The starting design was a 68-residue minibinder that laid two helices against its target, a VRR-NUC domain-containing protein.

Target: MIKEYLYPPDEPTKALEDDHLVNFTTWFNHWYPDVYWFHVPNENGGKAGKQYFMRQQAKGLRKGVADIVILHRGRNGEPFGVIEMKRETKKLSSPVSKEQIECLSAVSAQGGFAAVAYGFHCAKLAVIDFLGPSTISIK

Starting design: MSEKEKRKMIALITMIYRGQIANLVVELAKTLSGMDGAKQDRQLAVYKKKMQAVQKDYRDAKAAVRNA

Backbone model:
């Protein structure tokens, strides 16, 4: 089951998706330094890039991978996890595409952790749900 | 190569990289199907190395374009 973390604040920020990702990256690296994860950047290749990419898709190249890939077992036995990062509200966010749902569903069908997280706060909640609280001492 | 051409090239390289990771993520999910936890952990380590190799190729390709 694809999980959704949608807890919009009373006053959503004007922060872009990339700003939320920067905050998430800083937080995740600090509190989970032994967890291997990475962000998968998304770029617009223009018209020429689209044509080349479509030809590669015909040869089997997929699209729709989530922004965040976490290659670490979850606390509930999930073998790994993926998180699609959005802005703080659905209105501010691009829709989750059919291809993104397909990729998230493929992970979820195996028992992996698959989530859509609306903003930095929601992405933190997703990681805590998936990995458990950080083992780094808070004192 | 102009800065505009470099940006277009990097965008294409990034789109290809994103597709390569998508393939590996889906392959990993399918490969883990039916395995016990110990086998899953071994396959996770294998796929970590595969993804690290793709990431290295991505960084190297971008650097080559930026230095062109």
């Amino acid at each position: 089951m694809i999980k959704e973390y949608l807890y919009p604040p009373d006053e959503p920020t004007k922060a872009l998706e990339d700003d939320h990702l920067v905050n998430f990256t800083t937080w995740f690296n600090h509190w989970y330094p032994d967890v291997y994860w990475f962000h998968v950047p998304n770029e617009n290749g223009g018209k020429a890039g689209k044509q080349y990419f479509m030809r590669q898709q015909a040869k089997g190249l997929r699209k729709g991978v989530a922004d965040i890939v976490i290659l670490h077992r979850g606390r509930n036995g999930e073998p790994f996890g993926v998180i699609e990062m959005k802005r703080e509200t659905k209105k501010l966010s691009s829709p989750v595409s059919k291809e993104q749902i397909e990729c998230l569903s493929a992970v979820s069908a195996q028992g992996g952790f698959a989530a859509v997280a609306y903003g930095f706060h929601c992405a933190k909640l997703a990681v805590i749900d998936f990995l458990g609280p950080s083992t780094i001492s808070i004192k | 190569m102009s800065e505009k051409e470099k940006r277009k090239m990097i965008a294409l390289i990034t789109m290809i990289y994103r597709g390569q990771i998508a393939n590996l993520v889906v392959e990993l999910a399918k490969t883990l199907s039916g395995m016990d936890g110990a086998k899953q952990d071994r396959q996770l380590a294998v796929y970590k190395k595969k993804m690290q190799a793709v990431q290295k190729d991505y960084r190297d390709a971008k650097a080559a374009v930026r230095n062109a």

The first helix anchored Arg18 to the backbone of target Val40, Pro41 and Val65, with a salt bridge to Asp67, then ran past target Arg62 to Phe80. The second helix covered target Tyr36, Phe38 and Leu71 and made polar contacts with Arg73. All structures and effects of swaps were inferred from a predictive model, not measured. Each variant was compared with the parent sequence, meaning the best design up to that point.

Swapping methionine 51 to leucine and glutamine 52 to histidine lowered computed binding. On the second helix, Leu51 met target Phe38 and Leu71 as methionine had, but His52 only grazed target Tyr36, where glutamine had rested. That looser fit may have been the cost, though neither swap was tested alone.

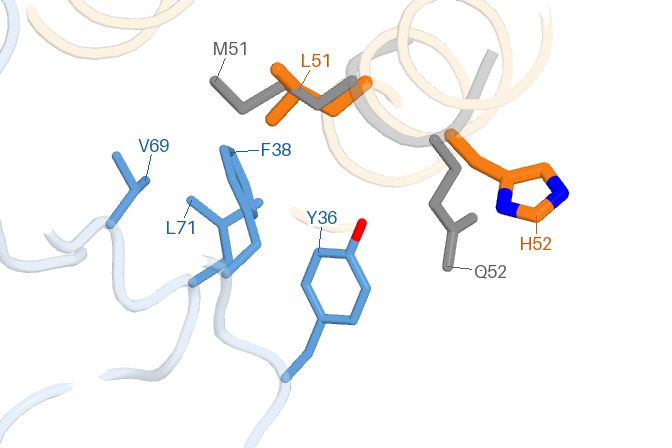
Methionine 51 to leucine and glutamine 52 to histidine, old side chains gray and new orange, with target Tyr36, Phe38 and Leu71 in blue. Dashes in these pictures mark polar contacts in a single prediction; the description keeps to bonds found in a majority of the models.

Leucine 12 to phenylalanine left computed binding about level. Early in the first helix, the ring kept leucine's contact with target Tyr52 and also reached Gly49, so extra hydrophobic surface here apparently offered little.

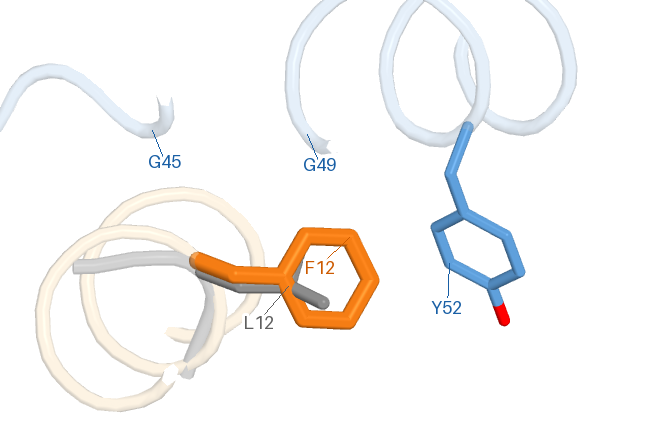
Leucine 12 to phenylalanine, beside target Gly49 and Tyr52.

Valine 25 to leucine gave a poorer predicted binder. Valine sat against target Val69 and Phe80, and leucine extended to Val82 as well, but binder Leu32 came off target Phe80. The longer side chain may have disturbed how the helix lay on this hydrophobic patch.

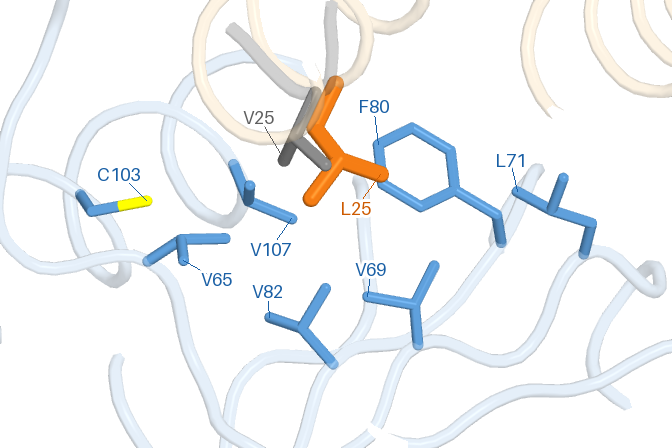
Valine 25 to leucine, among target Val69, Phe80 and Val82.

With leucine 28 to valine and glutamine 40 to arginine, computed binding fell sharply. Val28 still touched target Phe80. Gln40 had hydrogen-bonded to target Arg73, whereas Arg40 put a positive charge beside it while reaching target Pro79 and the Gly77 backbone. Binder Gly37 also lost its bond to Arg73. Repulsion was a plausible cause, although the smaller residue at 28 could have contributed.

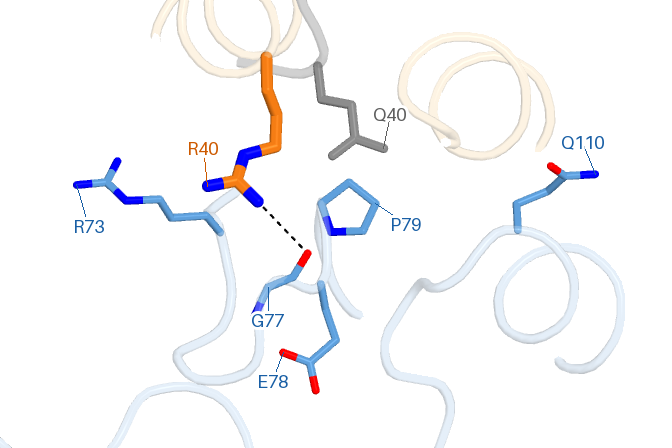
Glutamine 40 to arginine, near target Arg73, Gly77 and Pro79.

Alanine 29 to glutamine together with tyrosine 58 to proline made a far poorer predicted binder. Ala29 had nestled against target Phe80 and Gln110, and Tyr58 against target Pro41. The variant could not be placed reliably, leaving no new contacts to read. Proline lacks the backbone hydrogen that helices rely on and may have disrupted the second helix.

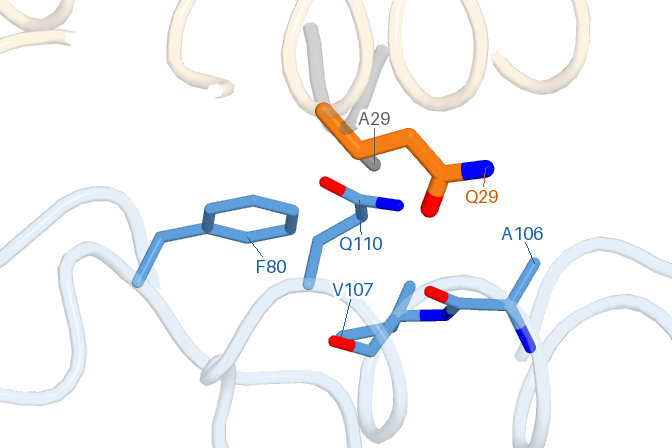
Alanine 29 to glutamine, with target Phe80 and Gln110.

Isoleucine 16 to methionine made no real difference to computed binding. The flexible side chain stayed on target Tyr52 and stretched to Gln56 and Leu61. Perhaps the cost of ordering it offset the added contact.

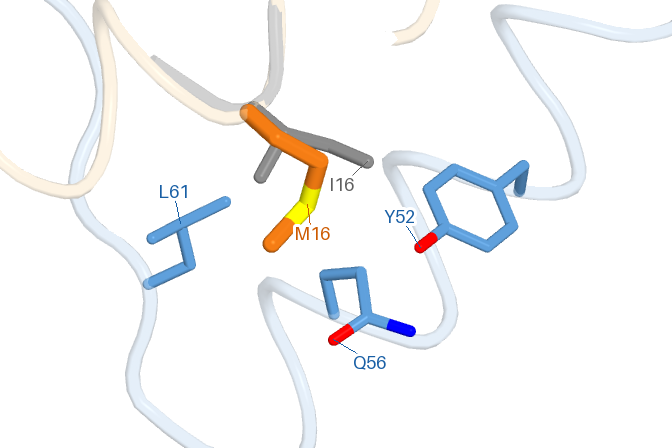
Isoleucine 16 to methionine, beside target Tyr52, Gln56 and Leu61.

The variant carrying alanine 11 to arginine and isoleucine 13 to leucine was predicted to bind about as well as the parent sequence. Arg11, like alanine, only brushed target Glu43 and Asn44, forming no salt bridge, and neither residue at binder position 13 held a steady contact.

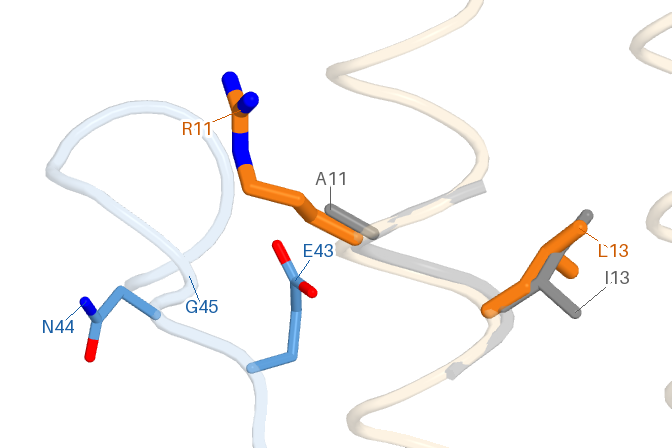
Alanine 11 to arginine and isoleucine 13 to leucine, with target Glu43, Asn44 and Gly45.

Computed binding went down with valine 26 to aspartate. Valine had lain between target Arg62 and Ala106; aspartate formed a salt bridge with the former and let go of the latter. The ion pair probably did not repay the lost hydrophobic contact and the cost of stripping water from a carboxylate.

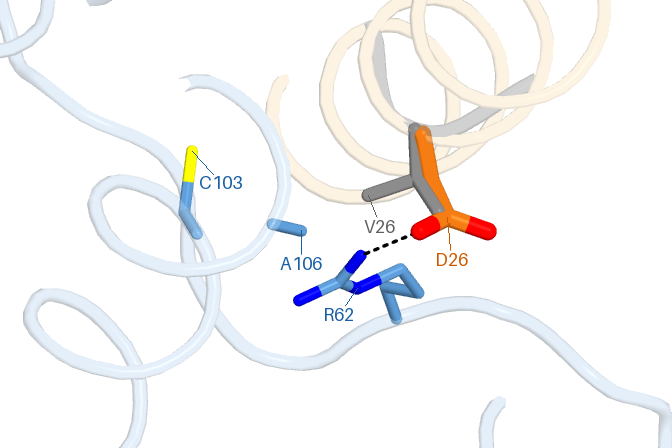
Valine 26 to aspartate, near target Arg62 and Ala106.

Alanine 29 to glutamine, this time alone, produced a poorer predicted binder. Glutamine kept target Phe80 and Gln110, added Ala106 and Val107, and hydrogen-bonded to the Val107 backbone. However, binder Val26 lost target Ala106, which suggested crowding. The milder outcome implied that proline 58 had added to the earlier pair's loss.

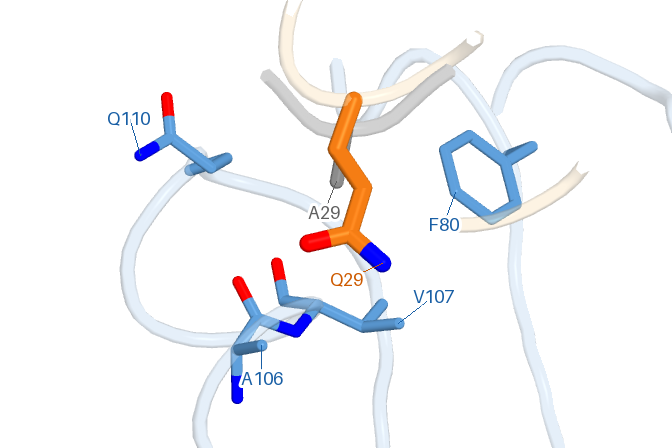
Alanine 29 to glutamine, among target Phe80, Ala106, Val107 and Gln110.

Threonine 14 to tryptophan with glutamine 52 to tyrosine sent computed binding down. Threonine had fitted against target Pro41 and Glu43. Tryptophan spread along target Asn42 to Asn44 and bonded to the Pro41 backbone, while binder Arg18 lost its bonds to target Val40 and Pro41. The indole seemed to compete with that anchor, but Tyr52 of the binder also barely reached target Tyr36, so the cause remained uncertain.

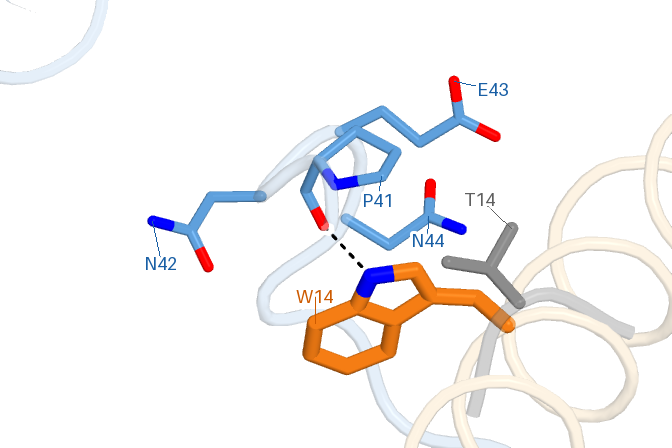
Threonine 14 to tryptophan, along target Pro41 to Asn44.

Lysine 8 to aspartate with leucine 12 to glycine sent computed binding up. Lysine had found no steady partner, whereas Asp8 lay against target Lys47 and hydrogen-bonded to its backbone. Gly12 gave up target Tyr52 and only skimmed Met54. Nearby, binder Ala11 settled on target Glu43 and Gly46, and binder Ile16 switched from target Tyr52 to Met54. Less bulk and an acidic side chain may together have let this lysine-rich stretch of target sit differently. Both swaps entered the parent sequence.

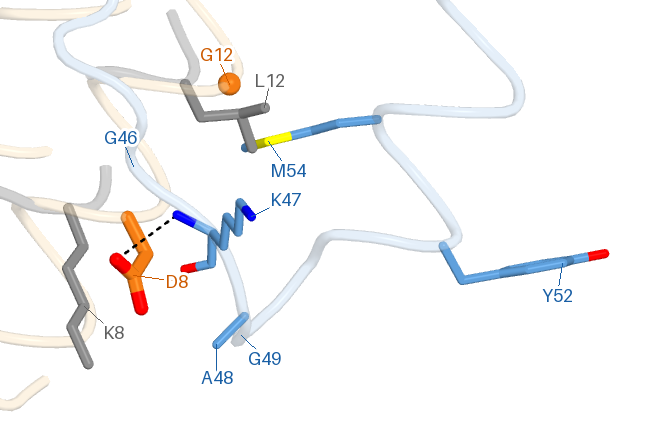
Lysine 8 to aspartate and leucine 12 to glycine, near target Lys47, Tyr52 and Met54.

Glutamine 20 to alanine yielded a much poorer predicted binder. Glutamine had leaned on target Leu61, which alanine scarcely reached. Further along the helix, binder Asp8 lost target Lys47 and binder Ala11 lost target Gly46, so Gln20 may have helped to hold this whole region in place.

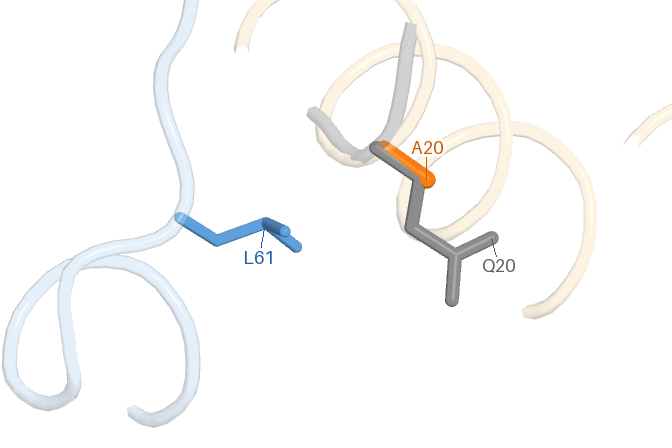
Glutamine 20 to alanine, beside target Leu61.

Computed binding dropped steeply with glycine 19 to serine and alanine 29 to leucine. Where glycine had made only glancing contact, Ser19 met target Leu61 and bonded to the Arg62 backbone. Leu29 added target Ala106 and Val107 to alanine's partners. Yet binder Asp8 again parted from target Lys47. Added bulk at either site may have shifted the helix.

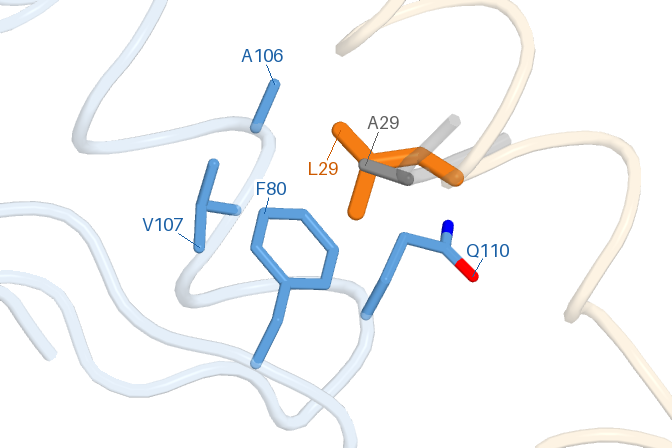
Alanine 29 to leucine, among target Phe80, Ala106, Val107 and Gln110.

Pairing isoleucine 13 to leucine with lysine 30 to proline made a poorer predicted binder. Position 13 now touched target Met54, and leucine preserved that. Pro30 stayed on target Gln110 and removed a positive charge near target Arg62, but binder Ser33 lost its hydrogen bond to Gln110. Proline distorting the end of the helix seemed the likelier cause, though it was not isolated.

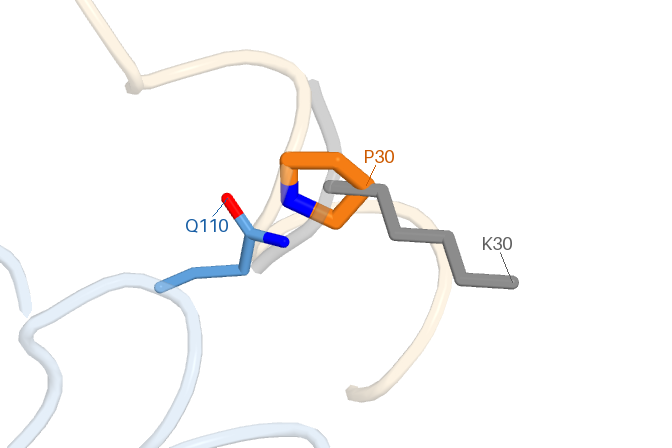
Lysine 30 to proline, beside target Gln110.

Alanine 11 to asparagine and alanine 29 to methionine brought a large fall in computed binding. Asn11 traded target Gly46 for Asn44, bonding to its backbone, and Met29 reached beyond target Phe80 and Gln110 to Val107. Binder Asp8 and Ile16 lost target Lys47 and Met54, respectively. This fitted a shortage of room at 29, although asparagine could also have unsettled the target loop.

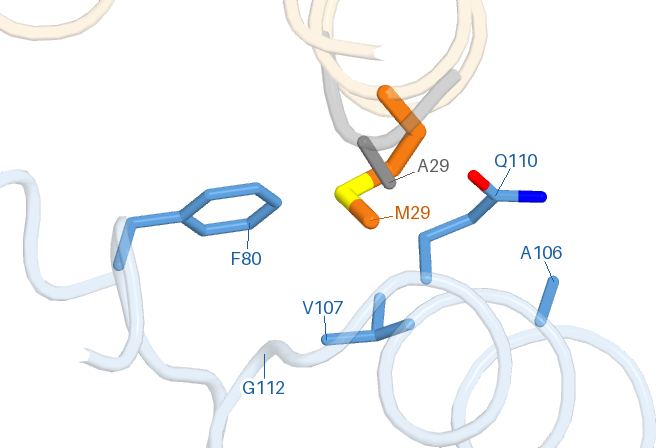
Alanine 29 to methionine, near target Phe80, Val107 and Gln110.

Leucine 32 to valine gave a better predicted binder. At the end of the first helix, leucine had touched both target Pro79 and Phe80, while valine kept only Pro79. Nothing new formed, so the contacts did not explain the gain. Val32 was carried into the parent sequence.

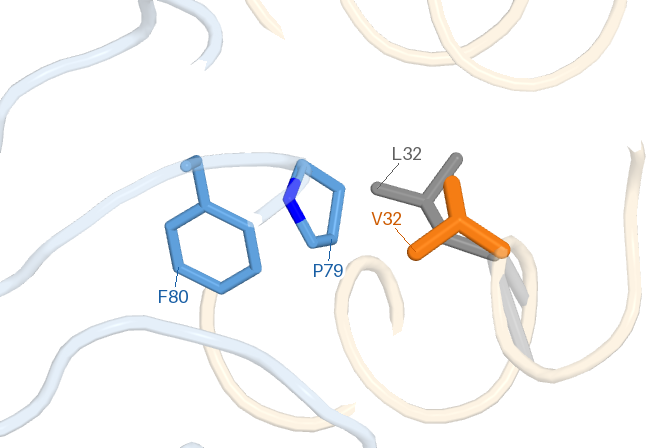
Leucine 32 to valine, beside target Pro79 and Phe80.

With glycine 19 to lysine and asparagine 23 to methionine, computed binding went far down. Unlike glycine, Lys19 engaged target Phe53 and Leu61 through Lys63, bonding to the Arg62 and Lys63 backbones. Met23 found no steady partner, forfeiting asparagine's contact with target Leu61 and its bond to the Arg62 backbone. Binder Asp8 also lost target Lys47. Crowding at 19, the missing amide at 23, or both could have been responsible.

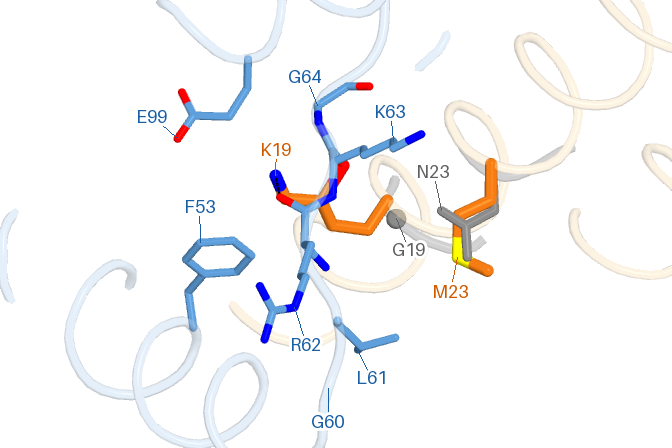
Glycine 19 to lysine and asparagine 23 to methionine, near target Phe53, Leu61, Arg62 and Lys63.

The best design overall combined lysine 8 to aspartate, leucine 12 to glycine and leucine 32 to valine. It was a far better predicted binder than the start, with a confidently modelled interface.

Final design: MSEKEKRDMIAGITMIYRGQIANLVVELAKTVSGMDGAKQDRQLAVYKKKMQAVQKDYRDAKAAVRNA

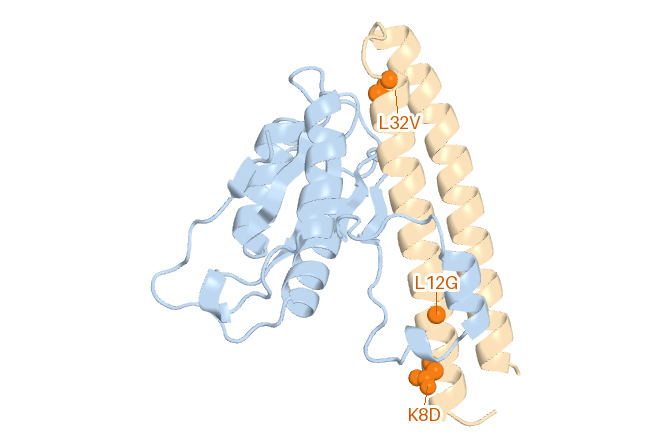
The final complex, with the target pale blue, the binder pale orange and side chains that differ from the start as orange spheres.

The predictions favored a first helix lying close along the target, with polar side chains gripping exposed backbone: binder Asp8 at target Lys47, Arg18 at target Val40, Pro41 and Val65, and Asn23 at target Arg62. Asp8 was favored jointly with Gly12, and its contact was missing in every later large drop. Single swaps supported glutamine over alanine at binder position 20, and compact hydrophobic residues beyond it: Val25, Val26, Ala29 and Val32, facing target Val69, Pro79, Phe80 and Ala106. On the second helix, the preferred design kept Gln40 and Asp41 as polar partners for target Arg73, with Leu44, Met51, Gln52 and Gln55 covering the target's Leu71, Phe38 and Tyr36.

The predictions disfavored extra bulk at binder positions 25 and 29, and aspartate at 26. Less certainly, because those swaps came in pairs, they argued against proline within either helix, a positive charge at 40, a large ring at 14, an aromatic residue at 52, and replacing Gly19 or Asn23. Added contacts often came with lower computed binding, so the modelled preference was for side chains that fitted without displacing their neighbors.